# Substitutions in a nanobody designed against bacterial UDP-glucose 4-epimerase

The target is a bacterial UDP-glucose 4-epimerase, the enzyme that interconverts UDP-glucose and UDP-galactose. The sequence used may represent a single domain. The site is a mostly helical surface where isoleucines and a phenylalanine lie among charged side chains.

Target sequence: MNLAVTGGAGFLGYHICKRLSDKFSKIVIIDIAEINKEEYPGNCTFFKVDVRDRQKLKSVLKEVDFVIHSAAALPLWKKKDIFDTNIEGTKNVLTAAEDNGIKRVIFVSSTAVYGVPEKHPIYEDDPLIGVGPYGESKIIAEKICEEFRQKEMCVPIVRPKTFIGTGRLGVFQELSMRM

Starting nanobody (VHH) sequence: QVQLQESGGGLVQAGGSLRLSCAASGGTSSINSMAWFRQAPGKAREFAAGINWKDGSTDYEDSVKGRFTISRDNAKNTMYLQMNSLKPEDTAVYYCAASLRYLTYWPYWLYAMDYWGKGTQVTVSS

Predicted starting complex, target first:
Amino acid sequence: MNLAVTGGAGFLGYHICKRLSDKFSKIVIIDIAEINKEEYPGNCTFFKVDVRDRQKLKSVLKEVDFVIHSAAALPLWKKKDIFDTNIEGTKNVLTAAEDNGIKRVIFVSSTAVYGVPEKHPIYEDDPLIGVGPYGESKIIAEKICEEFRQKEMCVPIVRPKTFIGTGRLGVFQELSMRM
Amino acid sequence: QVQLQESGGGLVQAGGSLRLSCAASGGTSSINSMAWFRQAPGKAREFAAGINWKDGSTDYEDSVKGRFTISRDNAKNTMYLQMNSLKPEDTAVYYCAASLRYLTYWPYWLYAMDYWGKGTQVTVSS
């Protein structure tokens, strides 16, 4: 069984690849950031693809059986890029998976995965705590996941609360249960 | 349960005006954003204009800017769309929609709507 991980160059994506490498024949890493391949398991293959590029996603997901979608814009990116990456990017991943007959896509929601989001509503001095472009875009992305569930695709949504250098197992236990 | 009812559609000559209304009822205190969408024959449903209930801020799709004005009457829980300088290209079914969310980026409002009206036909003759 072959796994694809969007956002696989990030901190969570790296640990997903490390912990799941012995459970899959191949792991396809999809990110816009470069990786040091020597730090990744030997069954990992990297593609530099932005999730906003639907056609490249369709090509890269060929022969993939399972997707973990963890790619997201950072909260400090421009508003347009946050919305396009988190919403259009999620729709593209789900559509490319559907086009390739992939039946299971885990969506990684959560502002805590990258250790940044809770500072932004306060730091931006807006009175809407917990509601900003990043949070709004993730909420809308979750609604898109629900639409694909109605198309009989299995789209579990996980919301990691905290993941900073601790080796926490909660996200990986939930990923294993959803597999 | 929120219910939305559109009215004010009809047939109008190019260059004319129409005013659409959308009355909201049934738990309306939870509404944070409302919008008009339109669907021309054979086309996808598209955002036309939106308004946030919290601060009254508005947004418009580029092709209607300067011709359409969205407004609200909080006492009546009613949203309006004043449509001026109408063109044949404005012919569509116009849908009222509401979201429980405060929305800030109109290109993605379509995916965030929680309630929809049944639509009202607007036909602009040349």

All structures and binding outcomes here are computed by a model, not measured. Numbering is sequential along each chain and follows no antibody scheme.

The starting nanobody contacts the site through its third complementarity-determining region (CDR3), which meets target residues from Lys79 to Lys91 and from Glu136 to Ile144. All substitutions are in the nanobody, and each round is compared with the parent sequence, the highest-ranked design up to that point.

## 1. p.Thr104Leu

The CDR3 substitution p.Thr104Leu gives a large predicted loss. In the parent, Thr104 hydrogen-bonds to target Lys79 and Glu136 through both backbone and side chain, and also rests against Glu136. The variant cannot be placed reliably on the target. Leucine is bulkier and has no hydroxyl, which probably suits this charged spot poorly.

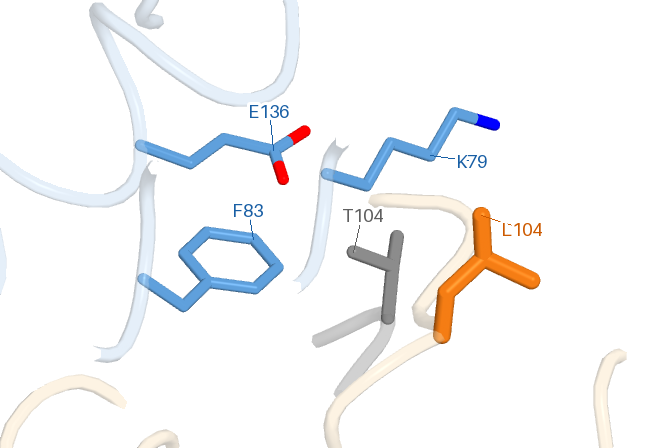
Position 104 in p.Thr104Leu near target Lys79, Phe83 and Glu136, with the old side chain gray, the new one orange and target residues blue. These views use one predicted model apiece and draw its polar contacts as dashes; the text counts only contacts that most of the models share.

## 2. p.Thr104Ile and p.Tyr108Val

With p.Thr104Ile and p.Tyr108Val, both in CDR3, the design ranks far lower. Tyr108 normally lies against target Phe83, Ile87 and Glu88 and hydrogen-bonds to Asp84. The pair removes both hydroxyls and the aromatic ring, and no dependable complex emerges. Either change could be responsible.

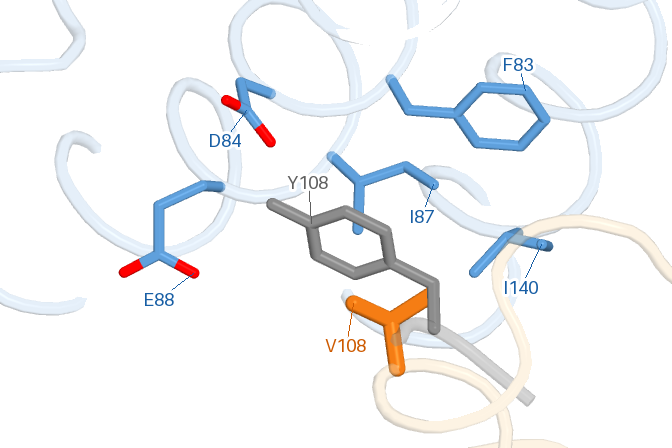
The p.Tyr108Val substitution, overlaid on the parent pose, near target Phe83, Asp84, Ile87 and Glu88.

## 3. p.Leu103Glu and p.Asp114Ser

Combining p.Leu103Glu and p.Asp114Ser in CDR3 makes predicted binding much weaker. The parent's Leu103 touches target Glu136, while its Asp114 forms a salt bridge with target Lys143. The variant's placement is uncertain. Repulsion between the glutamates and loss of the salt bridge are both plausible causes.

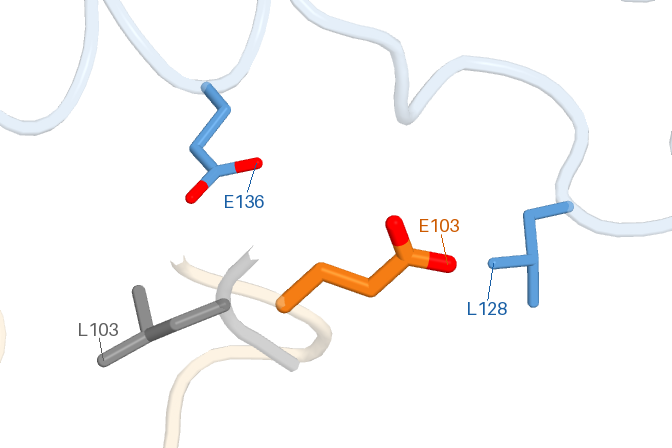
The p.Leu103Glu substitution, overlaid on the parent pose, beside target Leu128 and Glu136.

## 4. p.Tyr108Arg

The p.Tyr108Arg variant comes out far behind in the prediction. Arginine might seem a match for target Asp84 and Glu88, yet the model finds no convincing arrangement. A flexible, charged chain probably cannot replace the ring against target Phe83 and Ile87.

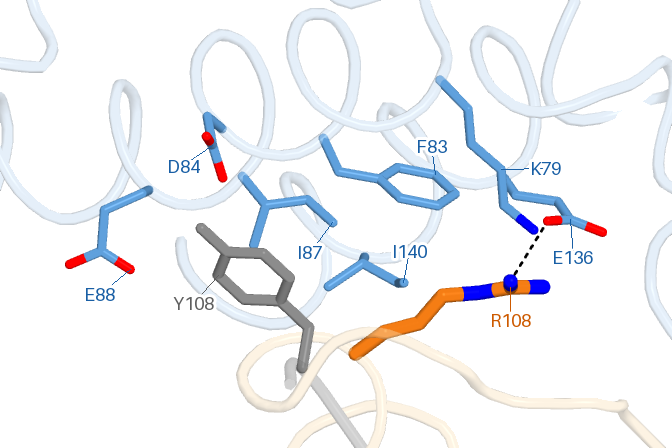
The p.Tyr108Arg substitution among target Phe83, Asp84, Ile87 and Glu88.

## 5. p.Ser33Thr and p.Asn52Arg

Together, p.Ser33Thr in CDR1 and p.Asn52Arg in CDR2 give a predicted gain. Neither position holds a steady contact with the target before or after, although nanobody Tyr111 gains packing against target Lys91. The added methyl group or the longer, positive side chain may influence how CDR3 sits, but the contacts do not establish a cause. Both substitutions enter the parent sequence.

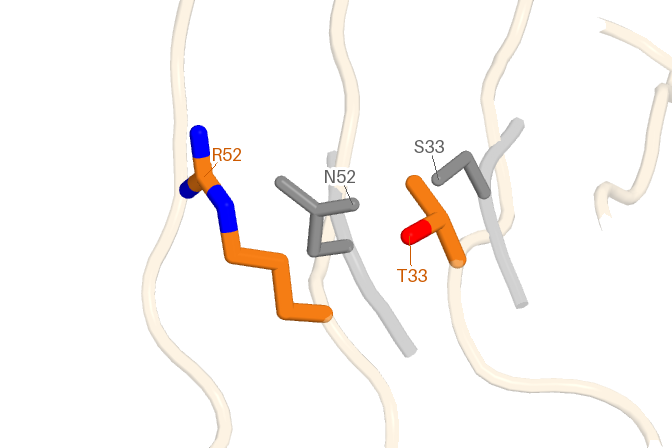
The p.Ser33Thr and p.Asn52Arg substitutions, with no target residue near enough to draw.

## 6. p.Arg101Gln

With p.Arg101Gln in CDR3, the modelled interaction gets stronger. In the current parent, Arg101 touches target Leu128 and Ile139 and hydrogen-bonds to the Leu128 backbone. Glutamine keeps only the Ile139 contact, so contacts alone do not explain the gain. A shorter, neutral side chain may cost less to hold beside an isoleucine. Gln101 is carried forward.

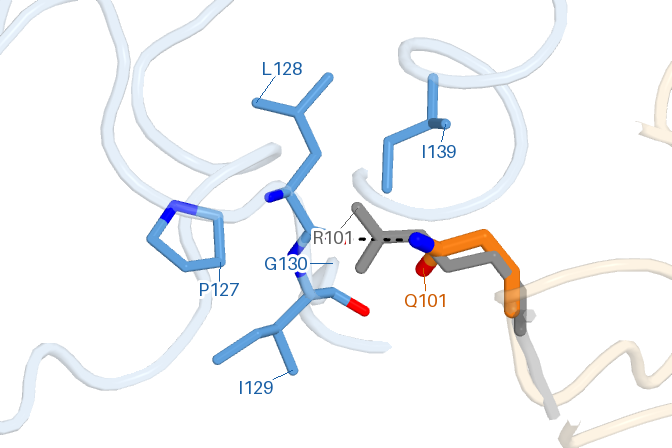
The p.Arg101Gln substitution near target Leu128, Ile129 and Ile139.

## 7. p.Tyr108Met

The p.Tyr108Met variant ranks far below the new parent. There, Tyr108 lies against target Phe83, Asp84, Ile87 and Glu88 and retains its hydrogen bond to Asp84. Methionine yields no reliable complex, suggesting that hydrophobic character without a ring or hydroxyl is insufficient.

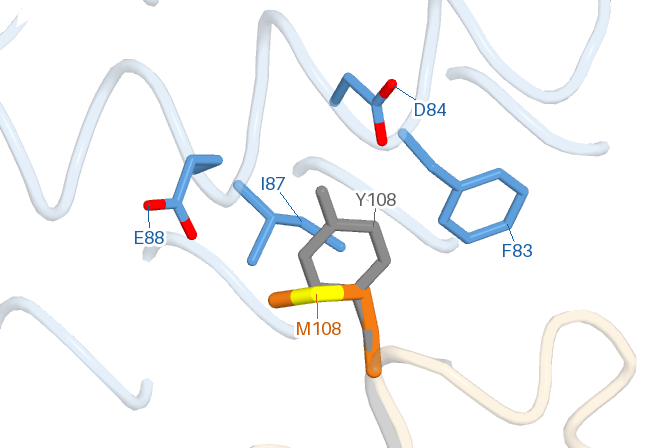
The p.Tyr108Met substitution, superimposed on the parent pose, with target Phe83, Asp84, Ile87 and Glu88.

## 8. p.Tyr108Asp and p.Tyr111Lys

Pairing p.Tyr108Asp with p.Tyr111Lys in CDR3 causes a large predicted loss. The parent's Tyr111 now contacts only target Ile144, and the variant has no trustworthy placement. Asp108 would bring negative charge near target Asp84 and Glu88, while Lys111 would put charge beside a nonpolar side chain. Their effects cannot be separated.

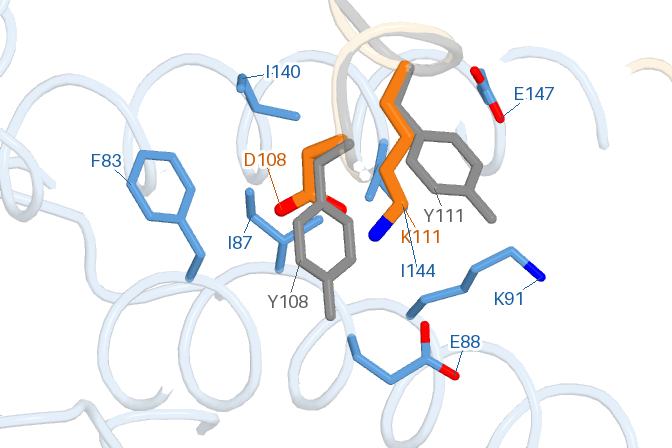
The p.Tyr108Asp and p.Tyr111Lys substitutions, overlaid on the parent pose, near target Phe83, Glu88, Lys91 and Ile144.

## 9. p.Leu103Thr and p.Tyr105Val

After p.Leu103Thr and p.Tyr105Val in CDR3, predicted binding is far weaker. In the parent, Leu103 meets target Glu136 and Tyr105 lies against target Lys79, Lys80 and Phe83. The model cannot settle the variant on the site. Both replacements are shorter and branch next to the backbone, so either might reduce packing or distort the loop.

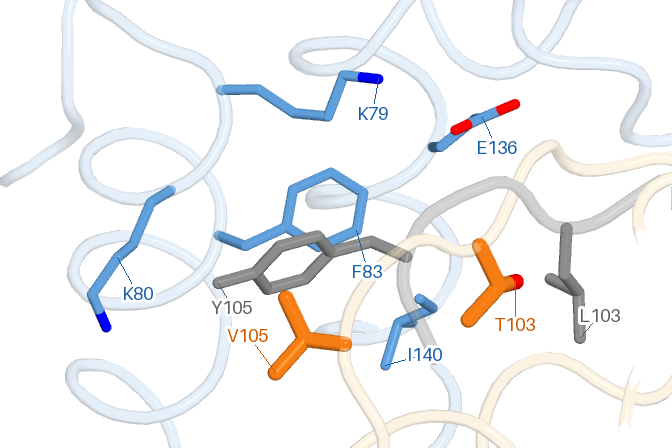
The p.Tyr105Val and p.Leu103Thr substitutions beside target Lys79, Lys80, Phe83 and Glu136.

## 10. p.Tyr111Asn

The substitution p.Tyr111Asn leaves predicted binding essentially unchanged. Asparagine, though smaller and more polar, touches target Ile144 as tyrosine does, so the ring appears dispensable here. The parent sequence keeps Tyr111.

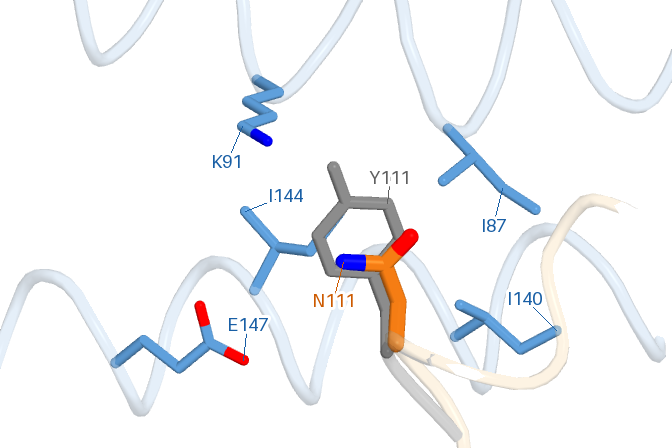
The p.Tyr111Asn substitution near target Lys91, Ile140 and Ile144.

## 11. p.Tyr105Leu

With p.Tyr105Leu, the modelled interaction gets much weaker. Tyrosine's contacts with target Lys79, Lys80 and Phe83 give way to an uncertain placement. A broad, flat ring probably covers the lysines' hydrocarbon stems and the phenylalanine better than leucine can.

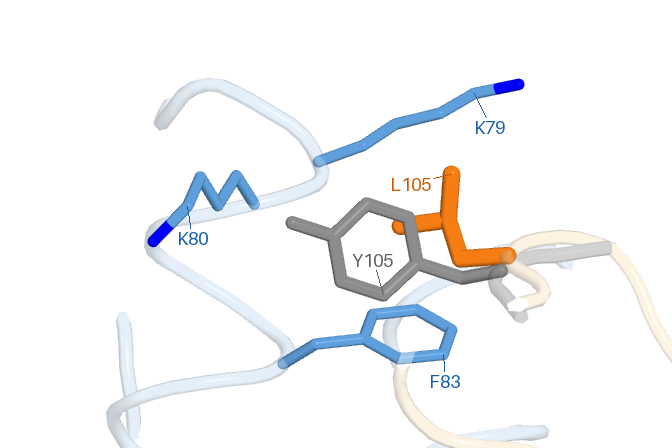
The p.Tyr105Leu substitution with target Lys79, Lys80 and Phe83.

## 12. p.Thr104Asn

The p.Thr104Asn variant ranks far lower. Asn104 keeps the backbone and side-chain hydrogen bonds to target Glu136, but loses the packing against it and the bonds to target Lys79. Neighboring Tyr105 also loses contact with target Lys80. Polarity alone therefore seems insufficient, and threonine's compact shape may be what lets the loop engage Lys79 and Glu136 together.

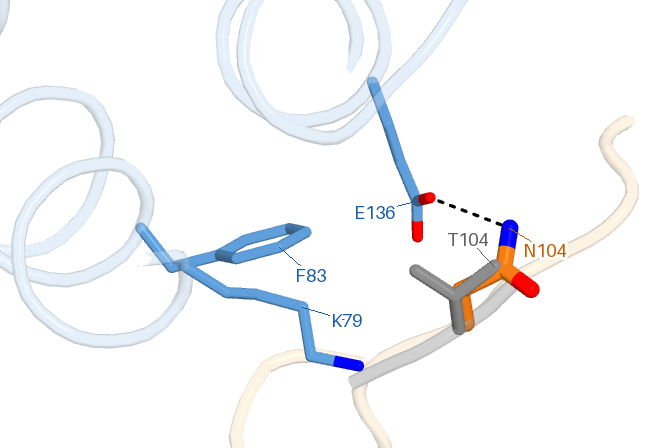
The p.Thr104Asn substitution beside target Lys79, Phe83 and Glu136.

## 13. p.Thr104Phe

Introducing p.Thr104Phe brings a large predicted loss, with no credible bound arrangement. Phenylalanine cannot reproduce the hydroxyl's bonds to target Lys79 and Glu136, and its bulk may also push the nanobody backbone away from them.

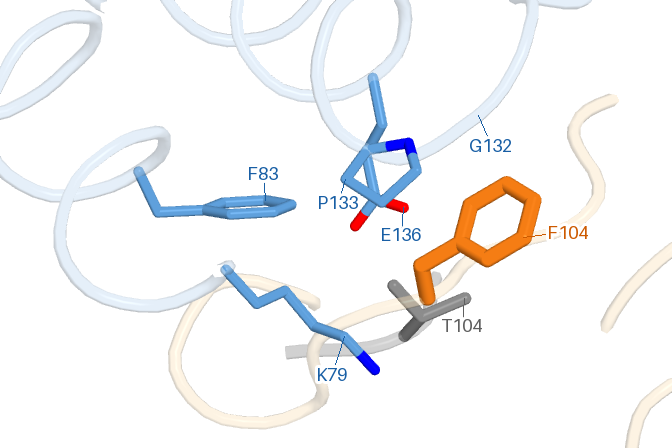
The p.Thr104Phe substitution near target Lys79, Phe83, Pro133 and Glu136.

## 14. p.Tyr108Asn

The design carrying p.Tyr108Asn falls far behind in the prediction, and its position on the target is unresolved. Asparagine can form hydrogen bonds, but is probably too short to reach target Asp84 while covering Phe83 and Ile87.

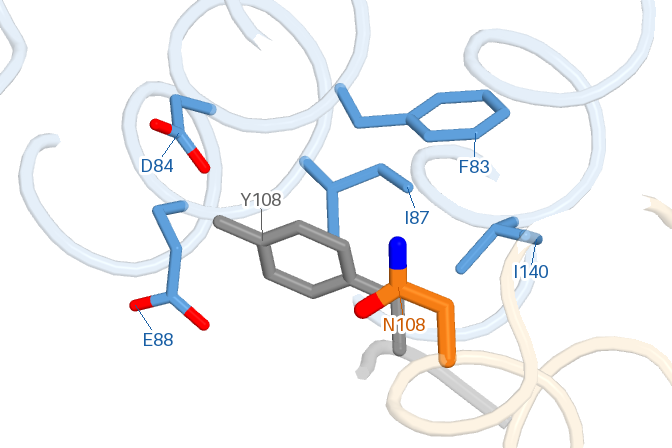
The p.Tyr108Asn substitution among target Phe83, Asp84, Ile87 and Glu88.

## 15. p.Tyr105Met and p.Tyr111His

With p.Tyr105Met and p.Tyr111His, predicted binding is much weaker. Met105 still touches target Lys79, Lys80 and Phe83, and His111 keeps target Ile144 while adding a hydrogen bond to Glu147. However, nanobody Thr104 loses its backbone bond to target Lys79, and Tyr108 loses contact with target Glu88. A shift in the loop may outweigh the new bond, though neither substitution can be singled out.

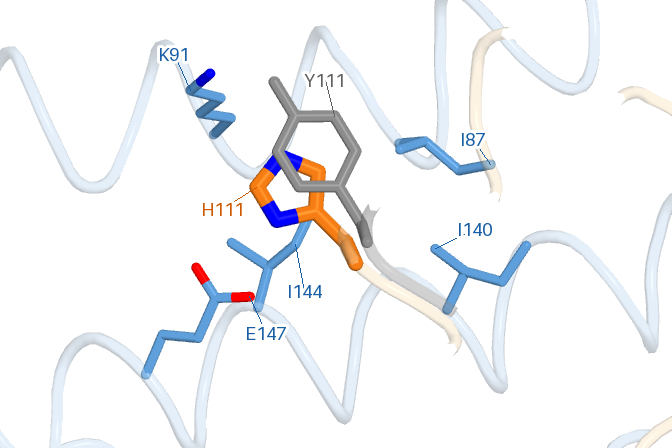
The p.Tyr111His substitution near target Lys91, Ile144 and Glu147.

## 16. p.Tyr108Leu

The substitution p.Tyr108Leu sharply weakens the modelled interaction and leaves no dependable complex. Leucine is chemically compatible with target Phe83 and Ile87, but like methionine it offers neither a flat ring nor a hydrogen bond to Asp84, which may explain their similar outcomes.

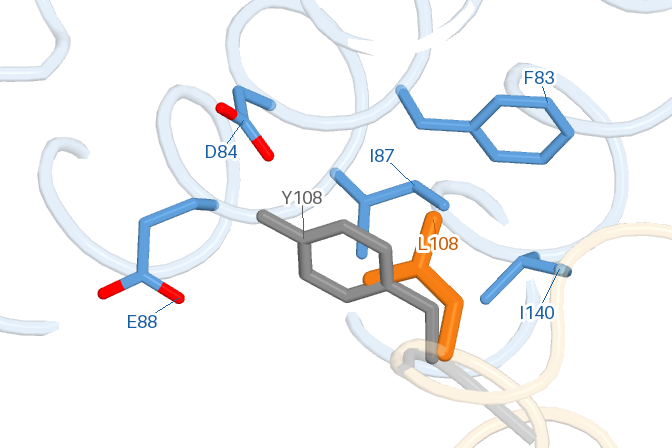
The p.Tyr108Leu substitution, superimposed on the parent pose, near target Phe83, Asp84 and Ile87.

## 17. p.Leu103Thr and p.Tyr111Pro

The combination of p.Leu103Thr and p.Tyr111Pro ranks far lower. The original residues touch target Glu136 and Ile144, respectively, whereas the variant cannot be positioned with confidence. Because position 111 tolerates asparagine, loss of its ring is an unlikely cause. Proline's backbone restriction, the shorter residue at 103, or both may be responsible.

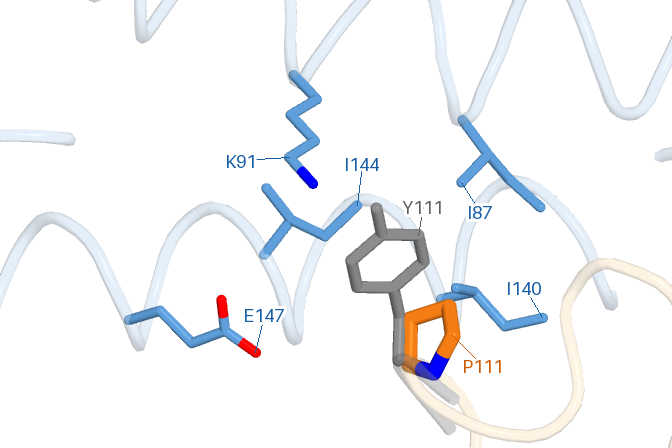
The p.Tyr111Pro substitution beside target Lys91, Ile140 and Ile144.

## Final design and what the predictions favor

The best design carries p.Ser33Thr, p.Asn52Arg and p.Arg101Gln. It ranks far above the starting nanobody, and its interface is predicted with confidence.

Final sequence: QVQLQESGGGLVQAGGSLRLSCAASGGTSSINTMAWFRQAPGKAREFAAGIRWKDGSTDYEDSVKGRFTISRDNAKNTMYLQMNSLKPEDTAVYYCAASLQYLTYWPYWLYAMDYWGKGTQVTVSS

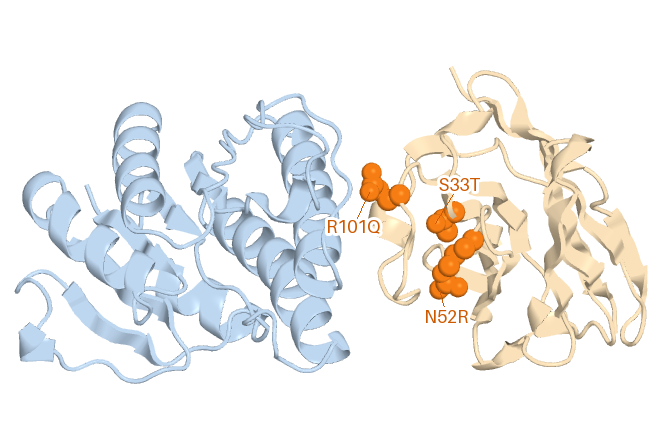
The final complex, with the target pale blue, the nanobody pale orange and the side chains of Thr33, Arg52 and Gln101 as orange spheres.

The predictions favor an interface carried by nanobody positions 104, 105 and 108. Position 104 suits a compact, hydroxyl-bearing threonine that links target Lys79 and Glu136. Position 105 suits an aromatic ring against target Lys79, Lys80 and Phe83. Position 108 suits tyrosine, which covers target Phe83 and Ile87 while bonding to Asp84.

Around this core, the favored nanobody has neutral Gln101 against target Ile139, Leu103 against Glu136, Ala112 against Ile140 and Asp114 paired with Lys143, although positions 103, 112 and 114 are never tested alone. Thr33 and Arg52 are favored as a pair without steady target contact, and position 111 accepts the smaller asparagine.

The predictions disfavor larger side chains at 104 and nonaromatic replacements at 105 or 108, even where charge or hydrophobicity seems to match the target.